Student: The target is the small regulatory subunit of acetolactate synthase isozyme II from Hahella, or possibly one domain of it. Its site spans helices and loops rich in basic side chains.

Target sequence: MNAKPHPQTIFECKISSQPGALERVMRVVRVRGFQVEDLRLQRLPDGYEAQLTVSGSRPPETLLRQLQKLLDVKGLKALNQPTQTSTPELACA

Starting antibody Fv: VH: QVQLVQSGAEVKKPGSSVKVSCKASGGTLIGSNIHWVRQAPGQGLEWMGIILPRLGITYYNQRFKGRVTITADESTSTAYMELSSLRSEDTAVYYCARENLRSTETKSMDVWGQGTLVTVSS VL: DIVMTQTPLSLSVTPGQPASISCRSSQSLDDDDDDRDLHWYLQKPGQSPQLLIYEISNRFSGVPDRFSGSGSGTDFTLKISRVEAEDVGVYYCMQDNGSPITFGQGTKLEIK

Backbone model:
Amino acid sequence: MNAKPHPQTIFECKISSQPGALERVMRVVRVRGFQVEDLRLQRLPDGYEAQLTVSGSRPPETLLRQLQKLLDVKGLKALNQPTQTSTPELACA
Amino acid sequence: QVQLVQSGAEVKKPGSSVKVSCKASGGTLIGSNIHWVRQAPGQGLEWMGIILPRLGITYYNQRFKGRVTITADESTSTAYMELSSLRSEDTAVYYCARENLRSTETKSMDVWGQGTLVTVSS
Amino acid sequence: DIVMTQTPLSLSVTPGQPASISCRSSQSLDDDDDDRDLHWYLQKPGQSPQLLIYEISNRFSGVPDRFSGSGSGTDFTLKISRVEAEDVGVYYCMQDNGSPITFGQGTKLEIK
């Protein structure tokens, strides 16, 4: 089945080394109705540097607001314009 | 402890633009997301959009599609909302409201500005 | 858009009596196990809105315990166990489950 593409949101953040931190991030993505299209992790001494590409029909604001409030997440940065429709993307070619 | 102080009332002609300011005092914008909400005379509350100053991102209510621009200046702890192509139905009180980013606390709008009346008349 | 419908739109209450305000959403707000995306605000005459209840049932700092919120799914309720004169104003429910954020139409509470 070839699903109709949903707008993609690409963001990066640092995820702490606390037990369950990565799982909490992924749970927020799922609970807010987004599907993970790509996940890149680089392990650091004190956690992970992560880049996520997610898709969904809902505006990403509910996701980003929730992610901002996780103690496990620092340096959250969006890499493309978060809209319902795609814009030219710097990180997704 | 944070207070939001908005710019004063404005009278505008149809087709023009207005820019309302919202200055945070007793704190900075970095620890907050700033919402803009308007209220037409005798009417309810209508959400216009939000800026996430830490991320440099804005989200808009599609009802205002292309007419609203929300920005923030970190150095002055001031957020701005500009509404263009004004119409008479844009006559309203415009509020800014803070969403505190402290963990485990509310993600609702807990501090509101005093409101700015914008009147659009020919 | 998620439509929030409040009932009643107007309420006149004798001081000391209870009041109840209903808020119904056009779709379920219970998709999120950790957070509940329904909030209540009061706008007193001539004032800006103020937060009363966040995440369905949590009283904001300084809000008297005569205010309580409850509900799930599409049906939510704000209760005032004993209305006082200072409770006069317009009450709004608000959802931030989806975007745009939307408010109910408001319920005007008056003292009889």
């Amino acid at each position: 089945m070839n699903a109709k593409p949903h707008p993609q949101t690409i963001f990066e953040c640092k995820i702490s080394s606390q037990p369950g931190a990565l799982e909490r991030v992924m749970r927020v993505v799922r609970v807010r109705g987004f599907q993970v299209e790509d996940l890149r992790l680089q392990r650091l001494p004190d956690g992970y540097e992560a880049q996520l590409t997610v898709s969904g029909s809902r505006p990403p604001e509910t996701l980003l607001r929730q992610l901002q409030k996780l103690l496990d997440v620092k340096g959250l940065k969006a890499l493309n314009q978060p809209t319902q429709t795609s814009t030219p993307e710097l990180a997704c070619a | 402890q944070v207070q939001l102080v908005q710019s004063g009332a404005e009278v505008k002609k149809p087709g023009s633009s207005v820019k309302v300011s919202c200055k945070a005092s007793g704190g900075t914008l970095i620890g907050s997301n700033i919402h803009w909400v308007r209220q037409a005379p005798g009417q309810g509350l209508e959400w216009m959009g939000i800026i996430l100053p830490r991320l440099g991102i804005t989200y808009y209510n599609q009802r205002f599609k292309g007419r609203v621009t929300i920005t923030a200046d970190e150095s002055t702890s001031t957020a701005y909302m500009e509404l263009s192509s004004l119409r008479s139905e844009d006559t309203a009180v415009y509020y800014c409201a803070r969403e505190n980013l402290r963990s485990t606390e509310t993600k609702s709008m807990d501090v509101w500005g005093q409101g700015t009346l914008v009147t659009v008349s020919s | 858009d998620i439509v929030m419908t409040q009932t009643p739109l107007s309420l006149s209450v004798t001081p000391g009596q209870p009041a109840s305000i209903s808020c119904r959403s056009s779709q379920s707000l219970d998709d999120d196990d950790d957070d509940r995306d329904l909030h209540w605000y009061l706008q007193k005459p001539g004032q800006s809105p103020q937060l009363l209840i966040y995440e369905i049932s949590n009283r904001f700092s300084g809000v008297p315990d005569r205010f309580s919120g409850s509900g799930s799914g599409t049906d939510f309720t704000l209760k005032i166990s004993r209305v006082e004169a200072e409770d006069v104003g317009v009450y709004y429910c608000m959802q931030d489950n989806g975007s745009p954020i939307t408010f109910g139409q408001g319920t005007k509470l008056e003292i009889k």

Tutor: All structures and binding effects here are a model's predictions, with no experiment behind them. Numbering is sequential along each chain; binder residues carry VH or VL, and the rest are the target's.

Student: What does VH E99D do? The glutamate forms salt bridges with R65 and K69.

Tutor: It is predicted to impair binding. No reliable pose emerges, but aspartate keeps the charge while losing a carbon, so reach may matter.

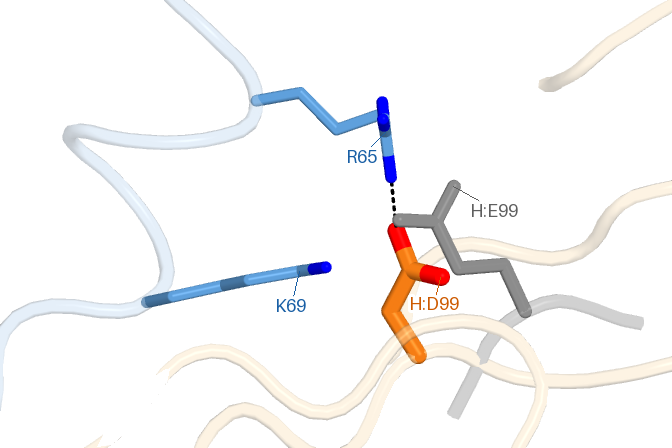
VH E99D near R65 and K69, with the old side chain gray, the new one orange and target residues blue. Here and below, any dashes link polar atoms that lie close in one sampled model; the discussion ignores those that don't recur across predictions.

Student: How about VH T106N with VL G98D? The threonine grazes K69, and the glycine grazes R58 and T62.

Tutor: The predicted effect is strongly positive, making this the running best. The asparagine only brushes R65 and K69, while the aspartate packs against R58. VH I50 gains packing with E61, and VH E99 with R65. An acid beside arginine plausibly helps, but neither replacement is tested alone.

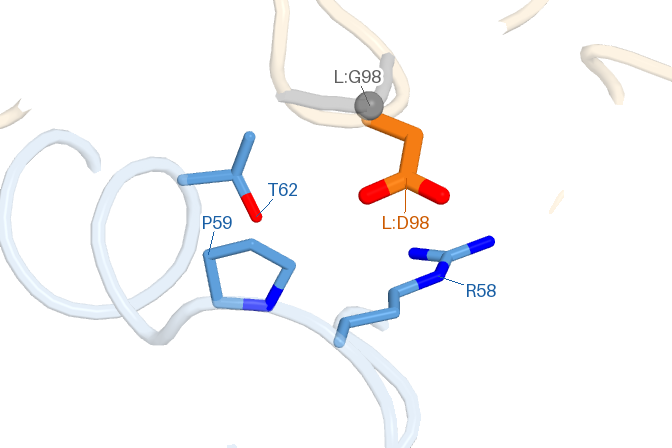
VL G98D with R58, P59 and T62.

Student: VH L55 rests against L64, Q68 and L76. What happens with VH L55F?

Tutor: It underperforms badly in silico. Phenylalanine additionally reaches K77 and A78, but VH L101 loses its packing with K69, and VL D98 with R58. The bulkier ring may disturb the fit elsewhere.

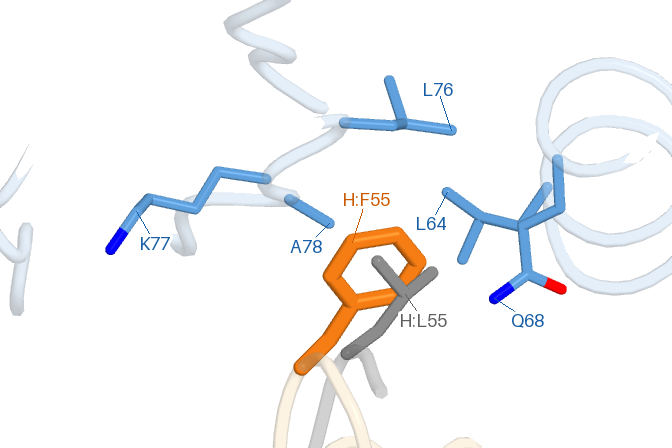
VH L55F among L64, Q68, L76, K77 and A78.

Student: And VL S99E? The serine lies against P59 and hydrogen-bonds to E61.

Tutor: That is computed to be highly unfavorable. The pose is uncertain, though a longer, negative side chain would probably repel E61.

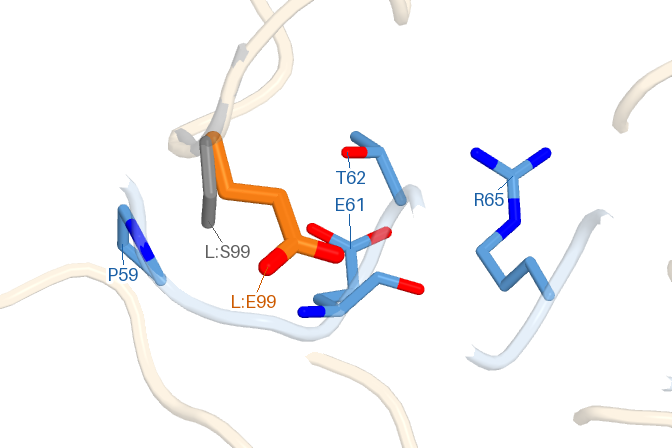
VL S99E overlaid on the earlier design's pose, with P59, E61, T62 and R65.

Student: This step pairs VH N33Q with VL D32R. The asparagine hydrogen-bonds to Q68; the aspartate forms a salt bridge with R30 and touches V31.

Tutor: By the model, this variant is far less likely to bind, and it has no dependable pose. Arginine could repel R30, and glutamine could be too long for the Q68 bond, but their effects cannot be separated.

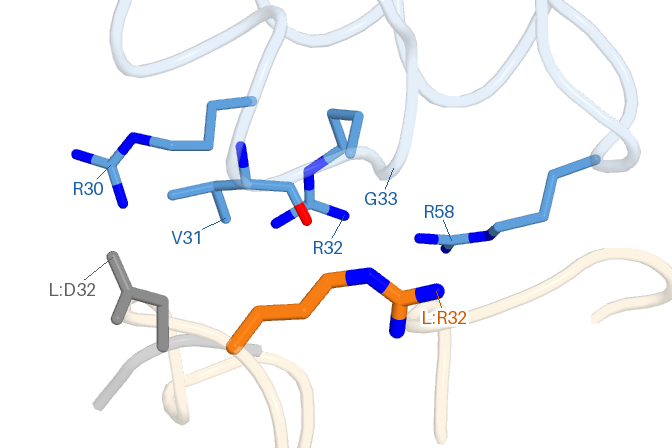
VL D32R near R30, V31, R32 and R58.

Student: What about VL D31L, where the aspartate sits against V31?

Tutor: It is predicted to improve binding and joins the running best. Leucine touches the same valine, whose nonpolar side chain probably suits a hydrocarbon better than a charge.

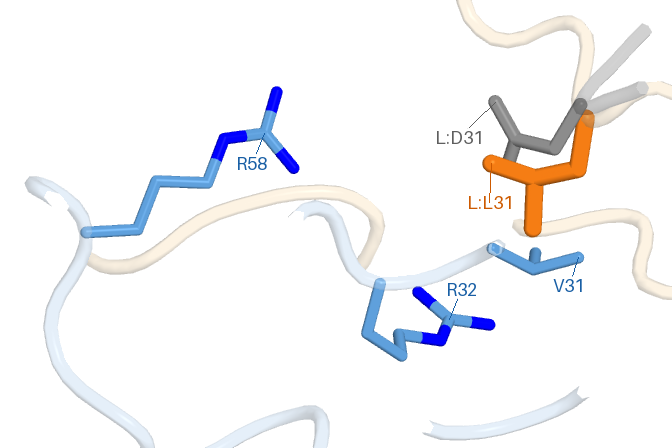
VL D31L with V31, R32 and R58.

Student: VH N106 now hydrogen-bonds to K69, and VL D32 pairs with R30. What do VH N106Y and VL D32Q do together?

Tutor: The predicted effect is negative. Tyrosine hydrogen-bonds to R65 and packs against K69, while glutamine turns the R30 salt bridge into a hydrogen bond. Losing the charge pair may outweigh contacts gained here and elsewhere, though either replacement could be responsible.

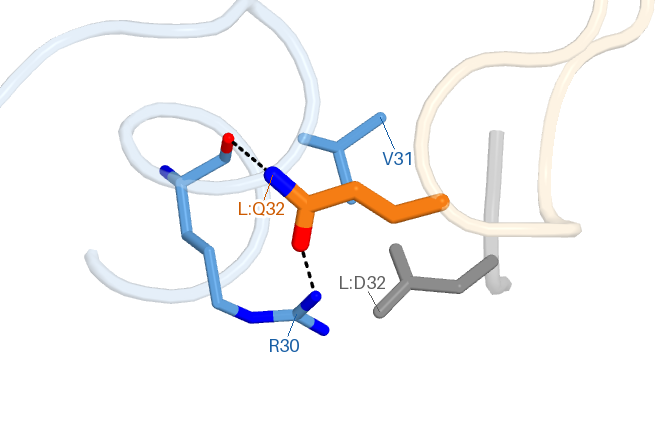
VL D32Q beside R30 and V31.

Student: And VH H35F? The histidine hardly reaches R65.

Tutor: Predicted binding is about unchanged, so the running best stands. Phenylalanine packs against R65. Hydrogen bonds form from VH E105 to K69 and VH S108 to R65, while the one from VH N106 to K69 disappears, perhaps an even trade.

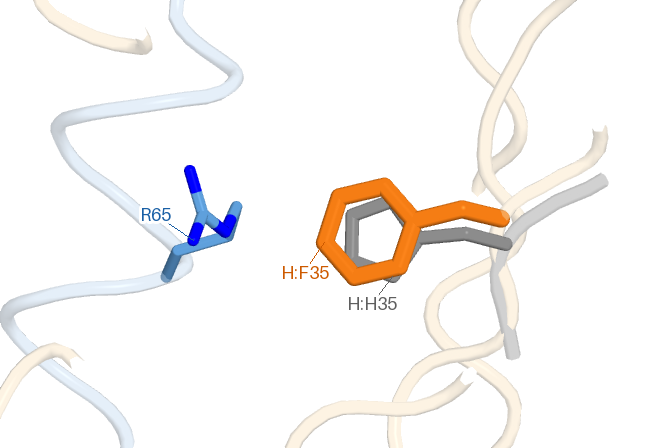
VH H35F beside R65.

Student: What of VH E105D with VL L31N? The glutamate skims K69, and the leucine rests on V31.

Tutor: Together they are computed to be neutral and are not kept. The pose shifts: aspartate makes a backbone hydrogen bond with K69, VH N106 switches from K69 to Q66, and the new asparagine still meets V31. Perhaps removing the charge at VL position 31 matters more than adding leucine, though the paired replacement clouds this.

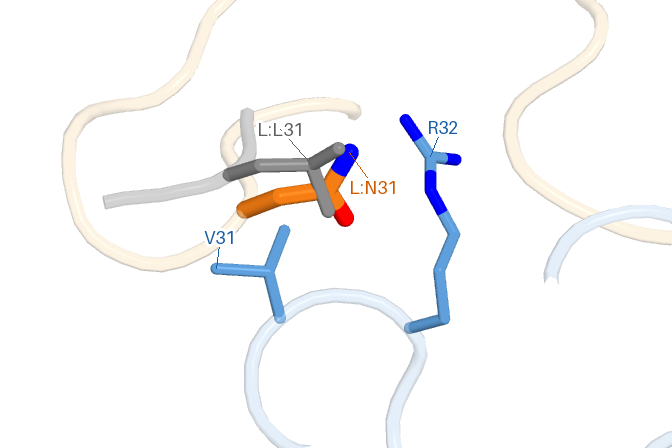
VL L31N with V31 and R32.

Student: VH K107 has only a marginal contact with K69. How does VH K107Q fare?

Tutor: It is level with the running best in silico, so lysine stays. Glutamine finds no lasting contact, suggesting this position contributes little.

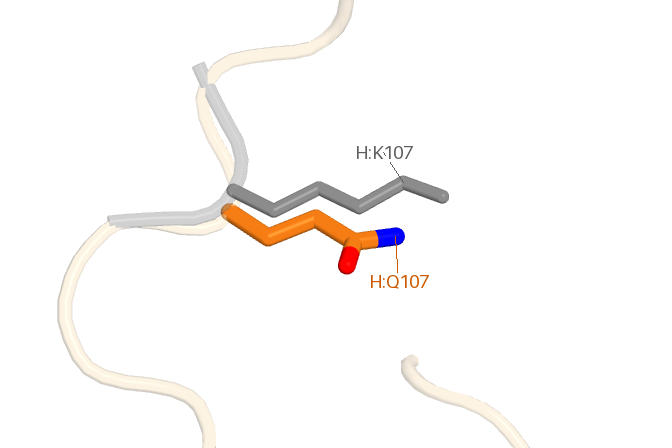
VH K107Q, with no target residue near enough to draw.

Student: What about VH E99P? The glutamate both packs against and forms salt bridges with R65 and K69.

Tutor: It is predicted to impair binding severely. Proline holds no stable contact, the pose moves, and VH L101 comes away from Q68 and K69. Proline may also distort the loop, but together with the aspartate result, this suggests a need for both charge and length.

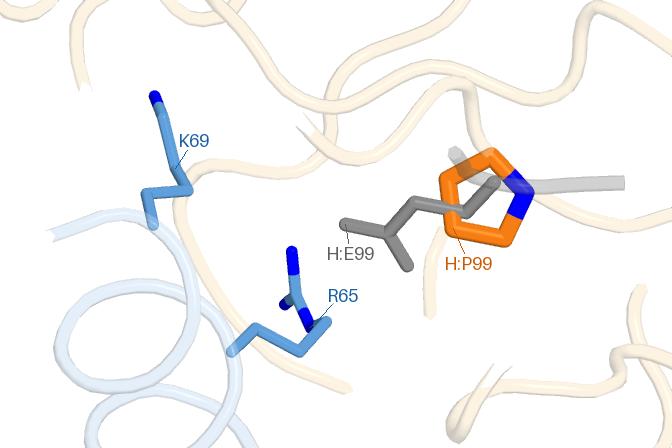
VH E99P with R65 and K69.

Student: And VL D34E, where the aspartate now just brushes R27?

Tutor: The predicted effect is negligible, and it is not carried forward. Glutamate makes a salt bridge with R27, which may be too exposed to water to add much.

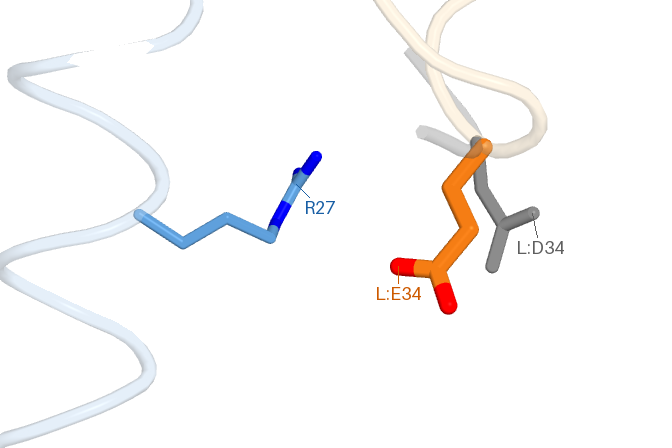
VL D34E beside R27.

Student: VL D35 lightly touches R27, V31, R32 and Q66. What does VL D35I do?

Tutor: By the model, it is about as likely to bind, so aspartate remains. Isoleucine settles against V31, and VH Y59 gains a hydrogen bond to Q81. These gains may merely offset the loss of an acid near arginines.

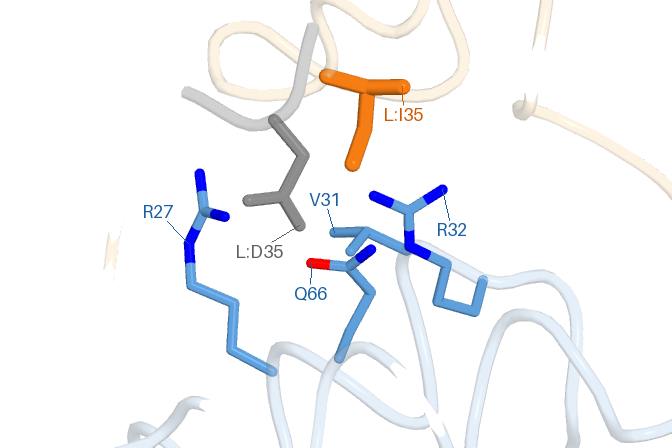
VL D35I among R27, V31, R32 and Q66.

Student: How about VL I101H? The isoleucine scarcely meets E61 and R65.

Tutor: It outperforms the running best in silico and takes its place. Histidine packs against E61 and hydrogen-bonds to it, probably giving the carboxylate a polar partner that isoleucine cannot provide.

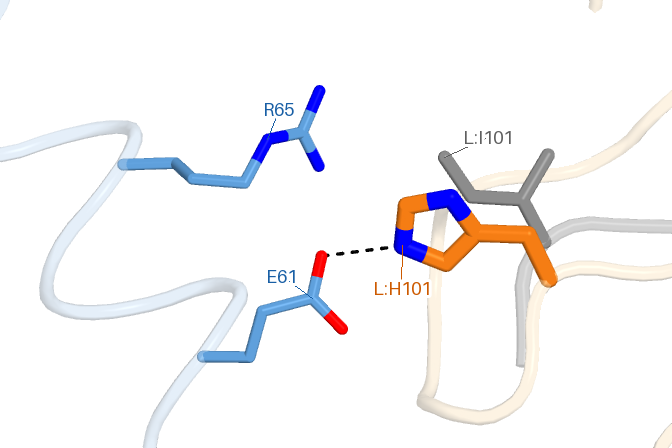
VL I101H with E61 and R65.

Student: And VH G56F, where the glycine grazes Q81?

Tutor: It is computed to make little difference and is left out. The ring has no persistent target contact, so it may face solvent.

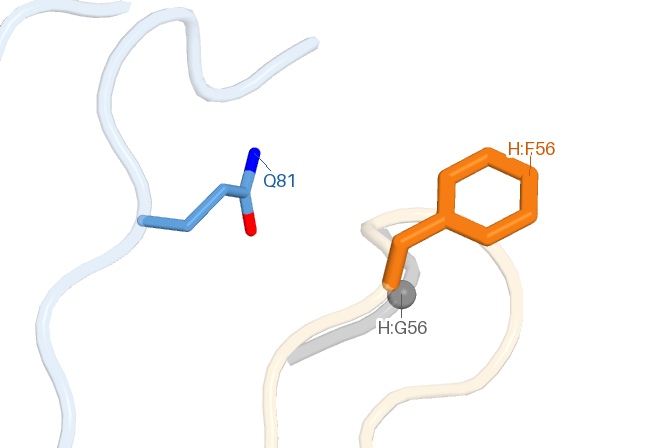
VH G56F near Q81.

Student: VL N97 hydrogen-bonds to R58, including through the backbone. What happens with VL N97K?

Tutor: It is computed to be unfavorable. Lysine instead makes a backbone hydrogen bond with T62, while VL S99 picks one up with R58. Giving up asparagine's bonding and putting positive charge near arginines are the likely costs.

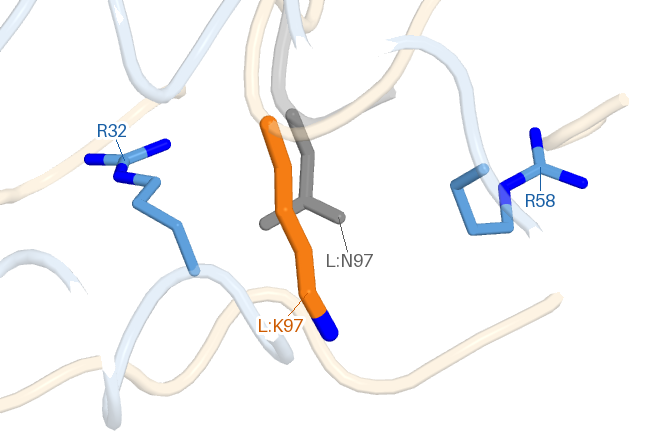
VL N97K with R32 and R58.

Student: This step combines VH T58I and VH L101F. The threonine skims Q84, and the leucine lies against Q68 and K69.

Tutor: The pair underperforms in silico. Isoleucine touches E89, and phenylalanine keeps leucine's partners. VL D35 gains contacts with V31 and R32, but VL D32 loses its R30 salt bridge, VL S99 its E61 hydrogen bond, and VH E99 its R65 packing. Those losses may explain the result, without singling out either replacement.

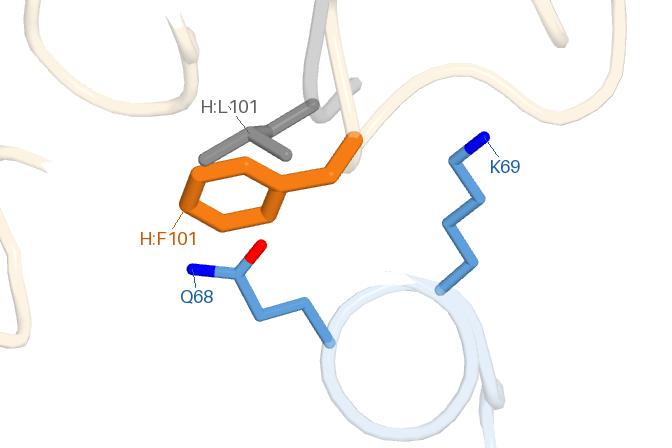
VH L101F beside Q68 and K69.

Student: Which design is best overall?

Tutor: The one carrying VH T106N with VL D31L, VL G98D and VL I101H. It is predicted to bind far better than the start, with a confidently modelled interface.

Its sequence: VH: QVQLVQSGAEVKKPGSSVKVSCKASGGTLIGSNIHWVRQAPGQGLEWMGIILPRLGITYYNQRFKGRVTITADESTSTAYMELSSLRSEDTAVYYCARENLRSTENKSMDVWGQGTLVTVSS VL: DIVMTQTPLSLSVTPGQPASISCRSSQSLDLDDDDRDLHWYLQKPGQSPQLLIYEISNRFSGVPDRFSGSGSGTDFTLKISRVEAEDVGVYYCMQDNDSPHTFGQGTKLEIK

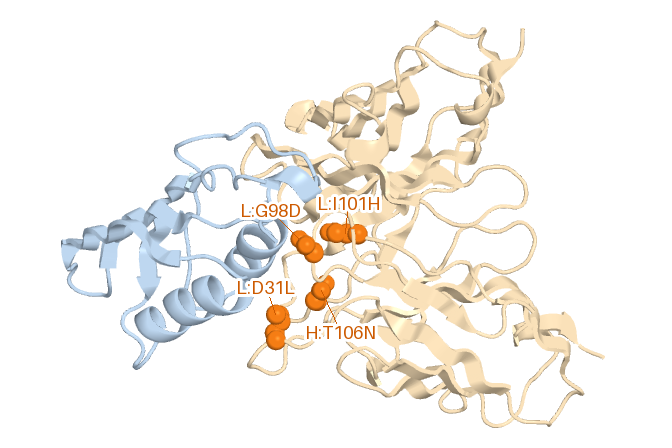
The whole final complex, with the target pale blue, the binder pale orange and side chains that differ from the start as orange spheres.

Student: So what does this target want from a binder?

Tutor: The predictions favor acids facing its basic residues: glutamate at VH position 99 for R65 and K69, supported by VL D96 at R65, VL D98 at R58, VL D32 at R30 and VL D37 at R32. The acidic E61 instead suits hydrogen-bond donors, VL S99 and VL H101, while VL N97 and VH N33 bond to R58 and Q68 respectively. Moderately sized nonpolar side chains supply packing, with VH L55 against L64 and L76, and VH L101 against Q68 and K69. An uncharged residue at VL position 31 appears to suit V31.

The predictions argue against shortening or removing the VH E99 side chain, a bulky ring at VH position 55, an acid at VL position 99, and probably positive charge near the target's arginines. Extra contacts alone do not ensure better predicted binding, especially when established ones are lost.